# An antibody interface with HecA

HecA is a bacterial hemolysin/hemagglutinin-like protein, and the target sequence may represent a single domain of it. The site combines a lysine-rich helix, a partly hydrophobic face of strands and the surrounding loops.

Target: MKEMAAKVAKKNGWKEVDKDIKSKNVGRKIYTDGKNYYSLDTQHGRFEMQNKRGKHQGEIDMDLNKITNKPADKSGRHDINVK

Starting antibody Fv: VH: DVQLQESGPSLVKPSQTLSLTCSVTGDSITNTNWSWIRKFPGNRLEYMGYVNLLGATYYNPSLKSRISITRDTSKNQYYLDLNSVTTEDTATYYCANGNLDYWGQGTLVTVSA VL: DIVLTQSPATLSVTPGNSVSLSCRASQSIDNDLHWYQQKSHESPRLLIKAASTRMSGIPSRFSGSGSGTDFTLSINSVETEDFGMYFCQQNFEAPKTFGGGTKLEIK

Structure prediction before any mutation:
Amino acid sequence: MKEMAAKVAKKNGWKEVDKDIKSKNVGRKIYTDGKNYYSLDTQHGRFEMQNKRGKHQGEIDMDLNKITNKPADKSGRHDINVK
Amino acid sequence: DVQLQESGPSLVKPSQTLSLTCSVTGDSITNTNWSWIRKFPGNRLEYMGYVNLLGATYYNPSLKSRISITRDTSKNQYYLDLNSVTTEDTATYYCANGNLDYWGQGTLVTVSA
Amino acid sequence: DIVLTQSPATLSVTPGNSVSLSCRASQSIDNDLHWYQQKSHESPRLLIKAASTRMSGIPSRFSGSGSGTDFTLSINSVETEDFGMYFCQQNFEAPKTFGGGTKLEIK
């Protein structure tokens, strides 16, 4: 799953987040395109999307298509910490 | 059922900004990535970049600082701006979805004095 | 950037004969190689995705093979509607890149 996510990042020009963000989100594989964040859901093989402030925006599959029954989760459970 | 159509000027003068619109029907532009590709005289294709479902962009480094891709979700349109064009930017411009399996018909843009 | 080198640049064939078009990648791209057809005054049409998966509606005379760096598009018994440009394209690493194309023309 993590190897597949690394391939998705490579084909889309994403980079792994820097050490500061990584340390605040231990156990999460997180990529960025410089504006948004994409954290790997290893259990389901998809990405959680977070905005610049780390707030959850929904989910996408490995082809970056929106998963329509998975909207933004306002509870904060799927947010990431970016400070 | 997804259809894409390019629109914009066919002639642009050097140093100006080339601006194109892609109108999308049959799908919402908030559901996936949307791309611009161009084909030069001599049949060379170049991938220019995309805008994703959150409005974030990826640009081919070959076009860095000159390219901007934006969108208007209320009109279901996305746009290409290419700044400071030269005659080397003469090409047929295509819009396409993220997987490049749906393409517009293409629009020829000539850059000439 | 990943360079895709297509050969030959031009391939002349009599309808009814079979042909193979080559695409070579500058590094391994697994099977992330895709084939497009473009006829005059048309947009590109995706024929084969992921090296060997024929798209719906594409005639069975088209087939793709290869992995890693060497890929082939085969057309068995070329028909008159098959003449035009053929491009390979990779999605393995950004930016996406295209091969230089092979022109398939009537002999």
């Amino acid at each position: 799953m993590k190897e597949m996510a690394a391939k998705v990042a490579k084909k889309n020009g994403w980079k792994e987040v820097d050490k500061d963000i990584k340390s605040k989100n231990v156990g999460r594989k997180i990529y960025t395109d410089g504006k948004n964040y994409y954290s790997l859901d290893t259990q389901h093989g998809r990405f959680e999307m977070q905005n610049k402030r780390g707030k959850h925006q929904g989910e996408i599959d490995m082809d970056l298509n929106k998963i329509t029954n998975k909207p933004a989760d306002k509870s904060g459970r799927h947010d990431i910490n970016v400070k | 059922d997804v259809q894409l159509q390019e629109s914009g000027p066919s002639l642009v003068k050097p140093s100006q900004t080339l601006s194109l619109t892609c109108s999308v029907t049959g799908d919402s532009i908030t559901n996936t990535n949307w791309s611009w590709i161009r084909k030069f005289p001599g049949n060379r294709l170049e991938y220019m970049g995309y805008v994703n479902l959150l409005g974030a962009t990826y640009y081919n480094p070959s076009l860095k600082s000159r390219i901007s891709i934006t969108r208007d979700t209320s009109k279901n349109q996305y746009y290409l701006d290419l700044n400071s064009v030269t005659t080397e930017d003469t090409a047929t411009y295509y819009c396409a979805n993220g997987n490049l399996d749906y393409w517009g018909q293409g629009t020829l843009v000539t850059v000439s004095a | 950037d990943i360079v895709l080198t297509q050969s030959p640049a031009t391939l002349s064939v009599t309808p009814g004969n079979s042909v193979s078009l080559s695409c070579r990648a500058s590094q391994s791209i697994d099977n992330d190689l895709h084939w497009y057809q473009q006829k005059s005054h048309e947009s590109p049409r995706l024929l084969i995705k992921a090296a060997s998966t024929r798209m719906s509606g594409i005639p069975s005379r088209f087939s793709g093979s290869g992995s890693g760096t060497d890929f082939t598009l085969s057309i068995n018994s070329v028909e008159t509607e098959d003449f035009g440009m053929y491009f390979c394209q990779q999605n393995f690493e950004a930016p996406k890149t295209f091969g230089g194309g092979t022109k398939l023309e009537i002999k």

All structures and outcomes here are computed, so experiments might show something different. Binder residues carry H: or L: for the heavy or light chain, each numbered sequentially; residues without a prefix belong to the target. Each variant is built on the best design so far, initially the starting Fv, and compared with it.

## Around the target helix

H:Y50N/L:N91R/L:E93R replaces a tyrosine hydrogen-bonded to the Asn12 backbone, an asparagine grazing Lys11 and a glutamate resting against Lys10. The prediction: a far worse binder. No reliable binding geometry emerges, but the added arginines may be repelled by the helix lysines.

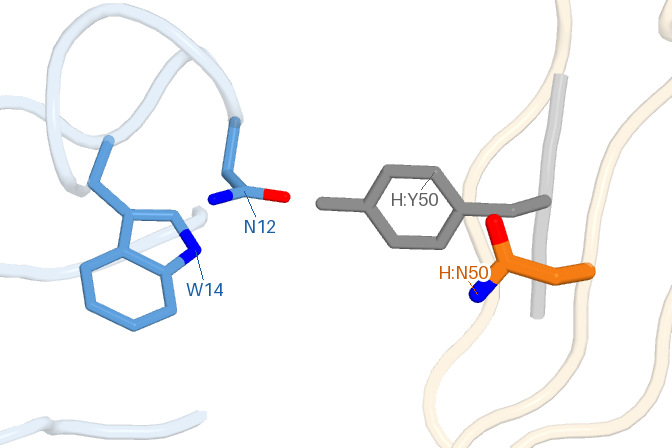
H:Y50N beside Asn12 and Trp14, with the old side chain gray, the new one orange and target residues blue. Only one of the repeated predictions is pictured each time, with dashes for its possible hydrogen bonds; the description keeps to bonds found in a majority of the models.

H:T32L/H:N33T/H:Y50H alters residues that respectively hydrogen-bond to Asn65, lean on Leu64 and hydrogen-bond to the Asn12 backbone. Owing to these edits, the modeled complex weakens greatly. Its arrangement is uncertain, though leucine's lack of a hydroxyl for Asn65 may contribute.

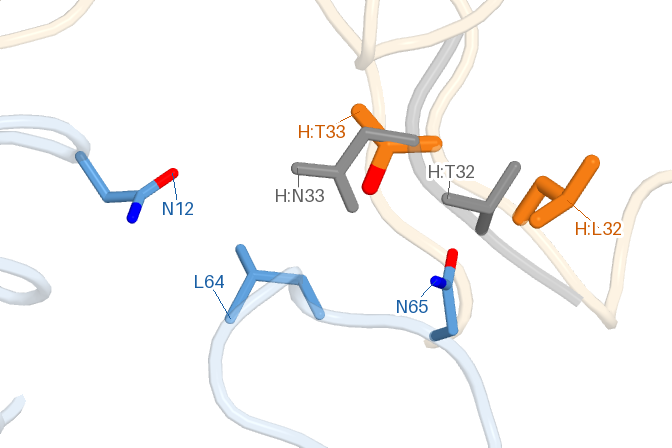
H:T32L/H:N33T with Asn12, Leu64 and Asn65.

In H:A56V/L:N91Y/L:F92L, the outgoing alanine meets Lys35, the asparagine skims Lys11 and the phenylalanine lies against Lys10. When this variant is modeled, the complex is severely destabilized. New contacts cannot be assigned; crowding by valine or tyrosine and loss of the phenyl ring are all possible causes.

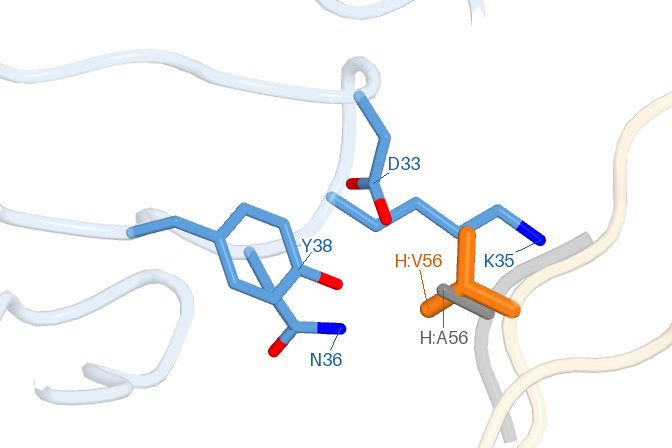
H:A56V among Asp33, Lys35, Asn36 and Tyr38.

H:Y50H/L:N91Q/L:E93R revisits the residues meeting Asn12, Lys11 and Lys10. Once these edits are made, the binder is expected to grip far more loosely than the best design so far. It cannot be placed reliably, and reversing a negative charge beside Lys10 is a plausible liability.

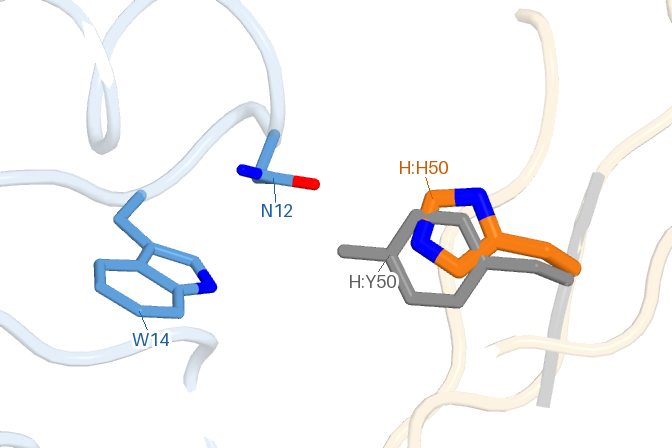
H:Y50H near Asn12 and Trp14, with the variant laid onto the earlier design's pose.

## The Lys66 loop and Lys10

H:T30W/H:L53Q/H:A56R changes a threonine brushing Lys66, a leucine nestled against Met49, Ile60 and Lys66, and the alanine at Lys35. Swapped into the best design so far, these edits impair predicted binding.

H:Trp30 finds no lasting partner, and H:Gln53 only skims Leu64, Asn65 and Lys66. H:Arg56 lies across Asn36, Tyr38 and Met49, hydrogen-bonding to Tyr38. Despite some gains elsewhere, CDR-H1 loses its hydrogen bonds to Asn65 and Lys66 and its packing against Leu64. The new contacts apparently cannot repay the loss of a hydrophobic anchor and the loosened loop.

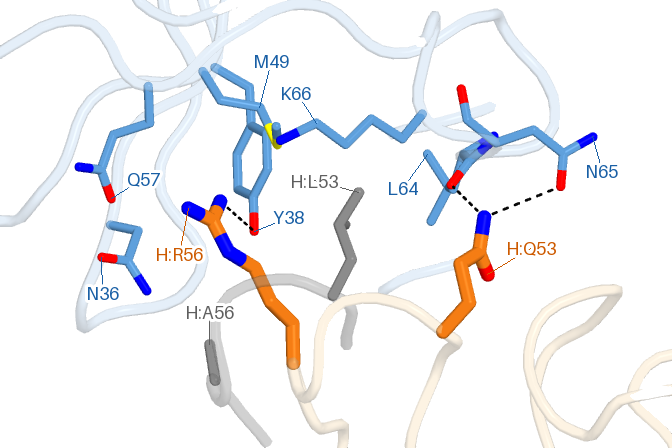
H:A56R/H:L53Q with target residues including Asn36, Tyr38, Met49 and Lys66.

H:N31D/H:T32P/L:F92L involves the asparagine paired backbone to backbone with Lys66, the threonine bonded to Asn65 and the ring against Lys10. The computed verdict is a greatly impaired binder. No dependable structure results, but proline may distort CDR-H1 as well as removing a hydroxyl.

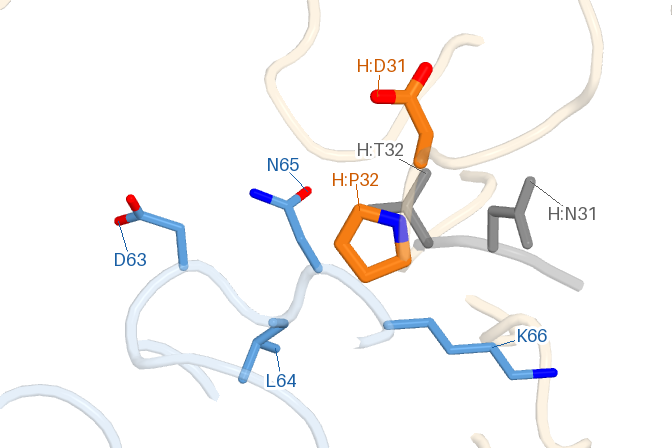
H:T32P/H:N31D beside Asp63, Leu64, Asn65 and Lys66.

H:T32H/H:N52D/L:F92P replaces the hydrogen-bond partners of Asn65 and Tyr38, along with the ring at Lys10. The modeled result: a much worse binder. Its contacts are unresolved; aspartate might repel nearby Asp33, and proline might reshape CDR-L3.

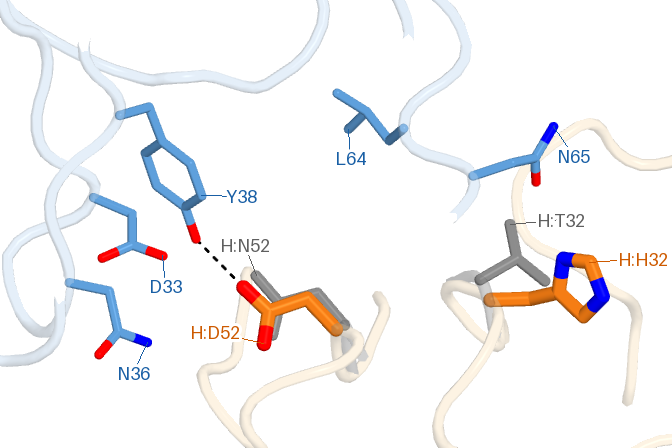
H:N52D/H:T32H with Asp33, Asn36, Tyr38, Leu64 and Asn65.

L:N91Y/L:F92L/L:E93D rewrites the CDR-L3 stretch that brushes Lys11 and presses against Lys10. With these edits, the predicted complex weakens sharply. The geometry is unclear, but the shorter leucine and aspartate may cover less of Lys10, or tyrosine may not fit.

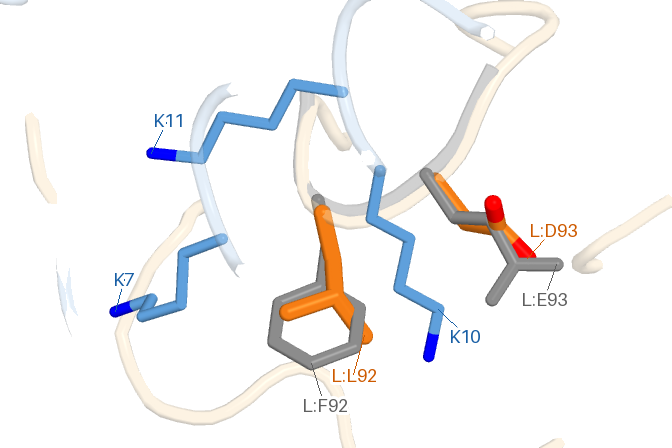
L:F92L/L:E93D facing Lys7, Lys10 and Lys11.

## The strand face and Asn12

H:Y50F/H:N52S/H:L54M changes the hydrogen-bond partners of the Asn12 backbone and Tyr38, plus a leucine lying against Asn36, Met49 and Gln57. When this variant is modeled, the complex is stabilized, and it becomes the best design so far.

H:Phe50 only grazes Asn12, as H:Ser52 does Asp33 and Tyr38, so the old hydrogen bonds seem dispensable. H:Met54 keeps the leucine's partners and also reaches Asn51. H:Thr32 and H:Asn99 gain hydrogen bonds to the backbones of Leu64 and Asp63 respectively, while H:Asn33 eases off Leu64. The longer, flexible methionine may follow this surface better, although its share cannot be separated from the other edits.

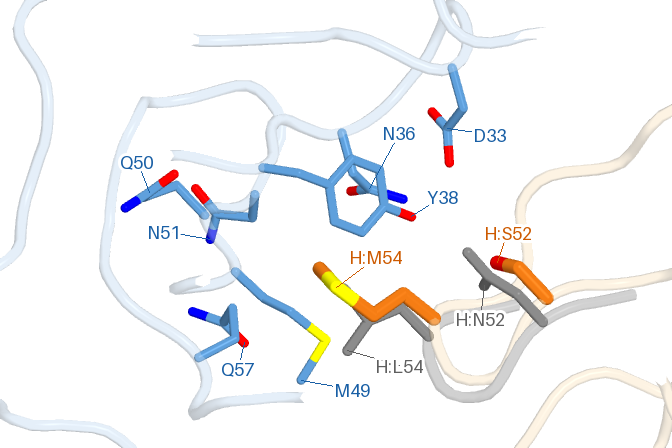
H:L54M/H:N52S with target residues including Asn36, Tyr38, Met49, Asn51 and Gln57.

H:N33Q/H:F50P/L:E93Q replaces an asparagine in faint contact with Asn12 and Leu64, the phenylalanine grazing Asn12 and the glutamate against Lys10. Once these edits are made, the binder is predicted to grip more tightly, and they too are carried forward.

H:Gln33 hydrogen-bonds to Asn12, H:Pro50 has no persistent target contact, and L:Gln93 still rests on Lys10. H:Ala56 gains contact with Asp33, while the recent bonds to Leu64 and Asp63 disappear. The extra methylene of H:Gln33 plausibly brings its amide within reach of Asn12, though no variant tests this alone.

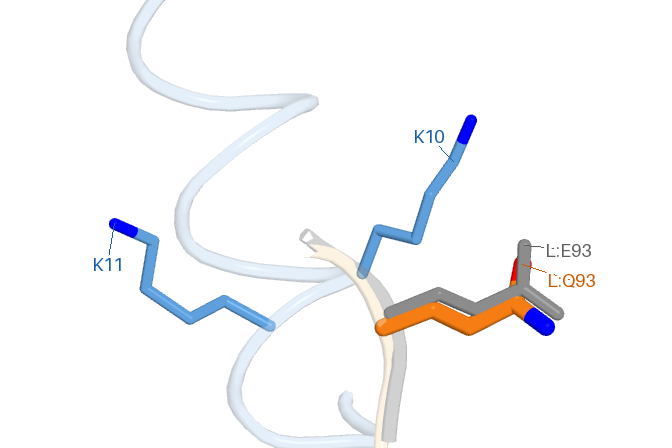
L:E93Q beside Lys10 and Lys11.

## CDR-H2 and its neighbors

H:N31R/H:L53E/H:Y58R alters the backbone partner of Lys66, the leucine on Met49, Ile60 and Lys66, and a tyrosine covering Gly13. Introduced into the best design so far, the edits severely impair computed binding. No trustworthy placement is found; a carboxylate would probably be costly to bury against Met49 and Ile60.

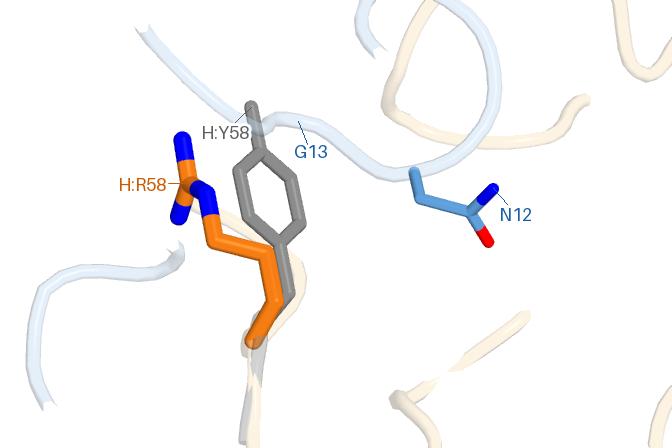
H:Y58R near Asn12 and Gly13, with the variant laid onto the earlier design's pose.

H:N31D/H:L53G/H:A56P changes the same asparagine and leucine, with the alanine now touching Asp33 and Lys35. The predicted verdict is a much poorer binder. Its position is uncertain, but glycine leaves no side chain for the hydrophobic patch, and proline may strain CDR-H2.

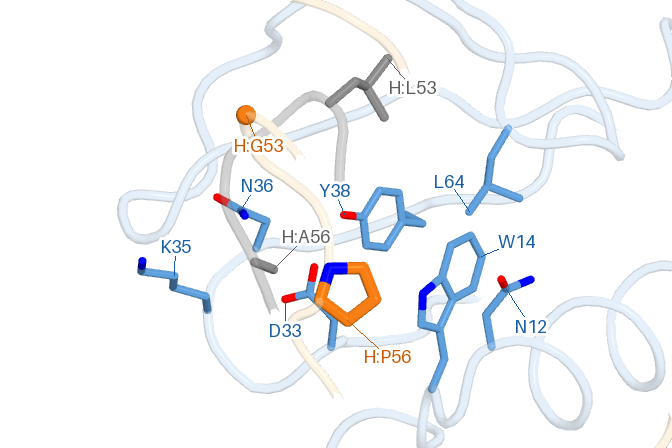
H:A56P/H:L53G overlaid on the earlier design's pose, with target residues including Asp33, Lys35 and Tyr38.

H:S52G/H:G55A/H:A56R replaces a serine skimming Asp33 and Tyr38, a glycine brushing Lys35 and the alanine against Asp33 and Lys35. The expectation: a far worse binder. There are no reliable contacts to explain this, though the turn may need glycine's backbone freedom at H:55 and a small neighbor.

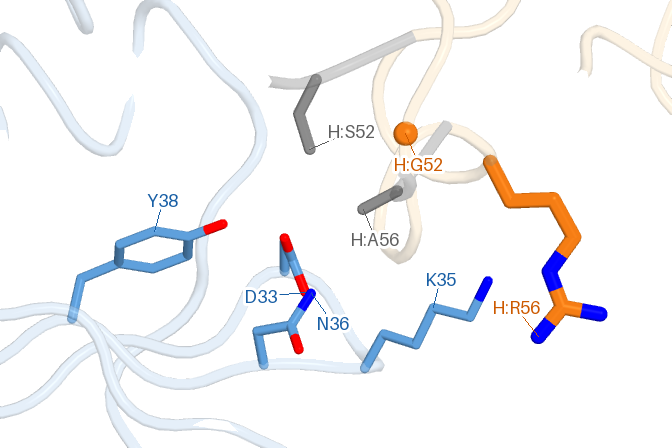
H:A56R/H:S52G overlaid on the earlier design's pose, near Asp33, Lys35, Asn36 and Tyr38.

H:S52H/H:Y58R/H:N99R changes that serine, the tyrosine over Gly13 and a CDR-H3 asparagine just reaching Asp63. Owing to these edits, the computed complex weakens greatly.

Yet H:His52 rests against Tyr38, H:Arg58 covers Gly13 and hydrogen-bonds to its backbone, and H:Arg99 forms a salt bridge with Asp63. Only the contact between H:Ala56 and Asp33 is lost, so the contacts do not explain so large a decline. Stripping water from the arginines may cost more than their bonds return.

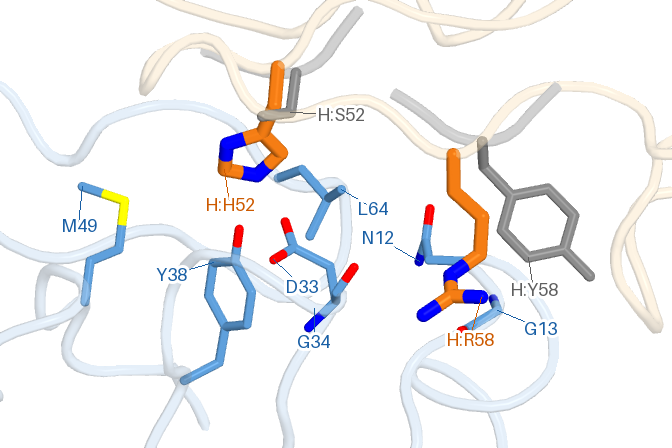
H:Y58R/H:S52H with target residues including Gly13, Asp33 and Tyr38.

## The helix lysines and the Met49 patch

H:N31V/L:D32S/L:Q93D alters the backbone partner of Lys66, an aspartate salt-bridged to Lys11 and the glutamine on Lys10. When modeled, this complex is strongly destabilized. H:Val31 preserves the backbone bond and L:Asp93 adds a salt bridge to Lys10, but L:Ser32 loses hold of the target. This suggests that the new bridge cannot substitute for the one to Lys11.

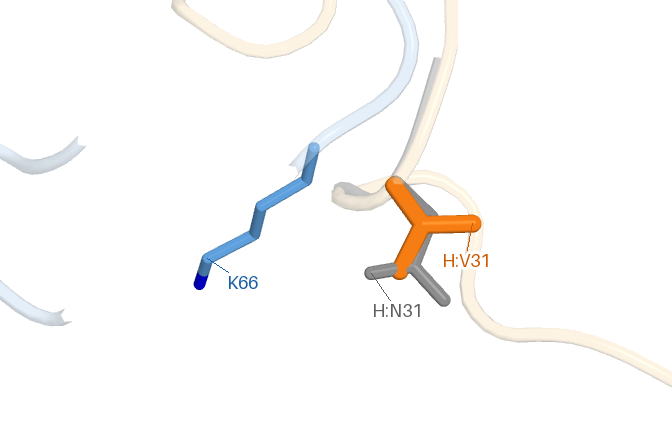
H:N31V beside Lys66.

H:L53T/H:A56I/L:F92Y replaces the leucine on Met49, Ile60 and Lys66, the alanine at Asp33 and Lys35, and the ring on Lys10. With these edits made, the binder is expected to hold far more loosely than the best design so far.

H:Thr53 retains only Lys66, H:Ile56 settles against Tyr38, Met49 and Ile60, and L:Tyr92 adds a hydrogen bond to Lys10. Some packing is gained elsewhere, but the CDR-H1 bonds to Asn65 and Asn12 vanish, as does the contact of H:Met54 with Asn36. Isoleucine seems to take over the leucine's patch, pulling the heavy chain out of register.

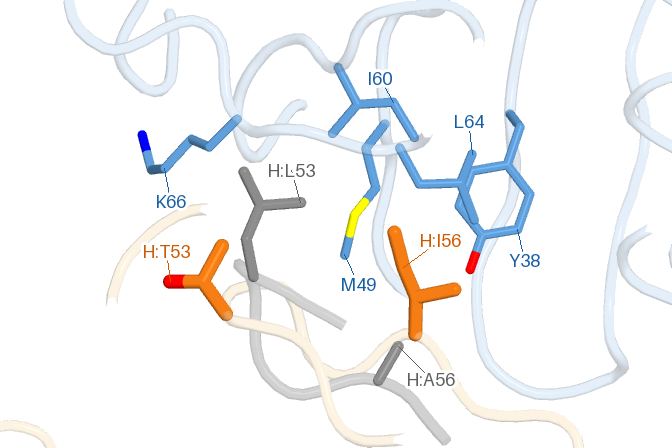
H:A56I/H:L53T near Tyr38, Met49, Ile60, Leu64 and Lys66, with the old binder laid onto the new pose.

H:M54F/H:G55W/L:D32Y puts aromatic rings in place of the methionine on Asn36, Met49 and Gln57, the glycine near Lys35 and the aspartate paired with Lys11. Swapped in, they greatly impair predicted binding. No clear arrangement emerges; crowding in CDR-H2 and removal of the salt bridge are both plausible reasons.

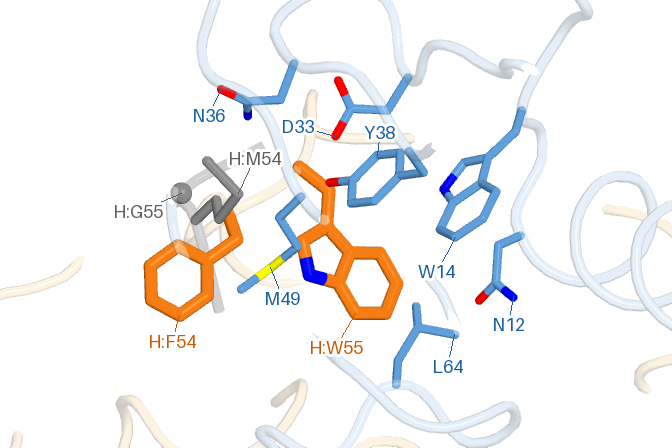
H:M54F/H:G55W overlaid on the earlier design's pose, with target residues including Asn36, Tyr38 and Met49.

## The whole interface

The best design overall carries H:N33Q/H:Y50P/H:N52S/H:L54M/L:E93Q. It is predicted to bind far better than the starting Fv, with moderate confidence in the modeled interface.

Its sequence: VH: DVQLQESGPSLVKPSQTLSLTCSVTGDSITNTQWSWIRKFPGNRLEYMGPVSLMGATYYNPSLKSRISITRDTSKNQYYLDLNSVTTEDTATYYCANGNLDYWGQGTLVTVSA VL: DIVLTQSPATLSVTPGNSVSLSCRASQSIDNDLHWYQQKSHESPRLLIKAASTRMSGIPSRFSGSGSGTDFTLSINSVETEDFGMYFCQQNFQAPKTFGGGTKLEIK

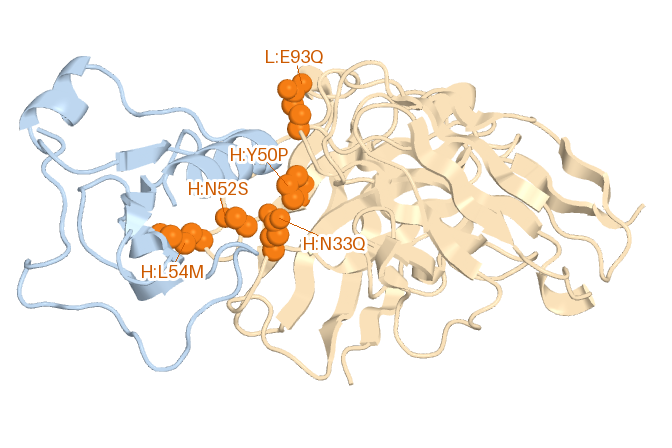
The whole final complex, with the target pale blue, the binder pale orange and side chains that differ from the start as orange spheres.

On the strand face, the predictions favor nonpolar, nonaromatic side chains: H:Leu53 against Met49 and Ile60, and H:Met54 across Asn36, Met49 and Gln57. Small residues at H:52, H:55 and H:56 accompany them, with H:Tyr58 over Gly13. CDR-H1 supplies neutral hydrogen-bond partners, with H:Gln33 meeting Asn12, H:Thr32 meeting Asn65 and the H:Asn31 backbone meeting that of Lys66.

Along the helix, they favor the acidic L:Asp30 and L:Asp32 opposite Lys7 and Lys11, while L:Phe92, L:Gln93 and the L:Ala94 backbone hold Lys10. Neither a ring at H:50 nor a charge at L:93 appears necessary.

Because the edits come in groups, each preference remains an inference. The predictions argue against shrinking H:Leu53 or making it polar, enlarging H:Gly55, H:Ala56 or L:Asn91, replacing H:Thr32, L:Asp32 or L:Phe92, and placing arginine near the helix lysines. They favor modest extensions of reach that leave the hydrophobic packing and existing salt bridges intact.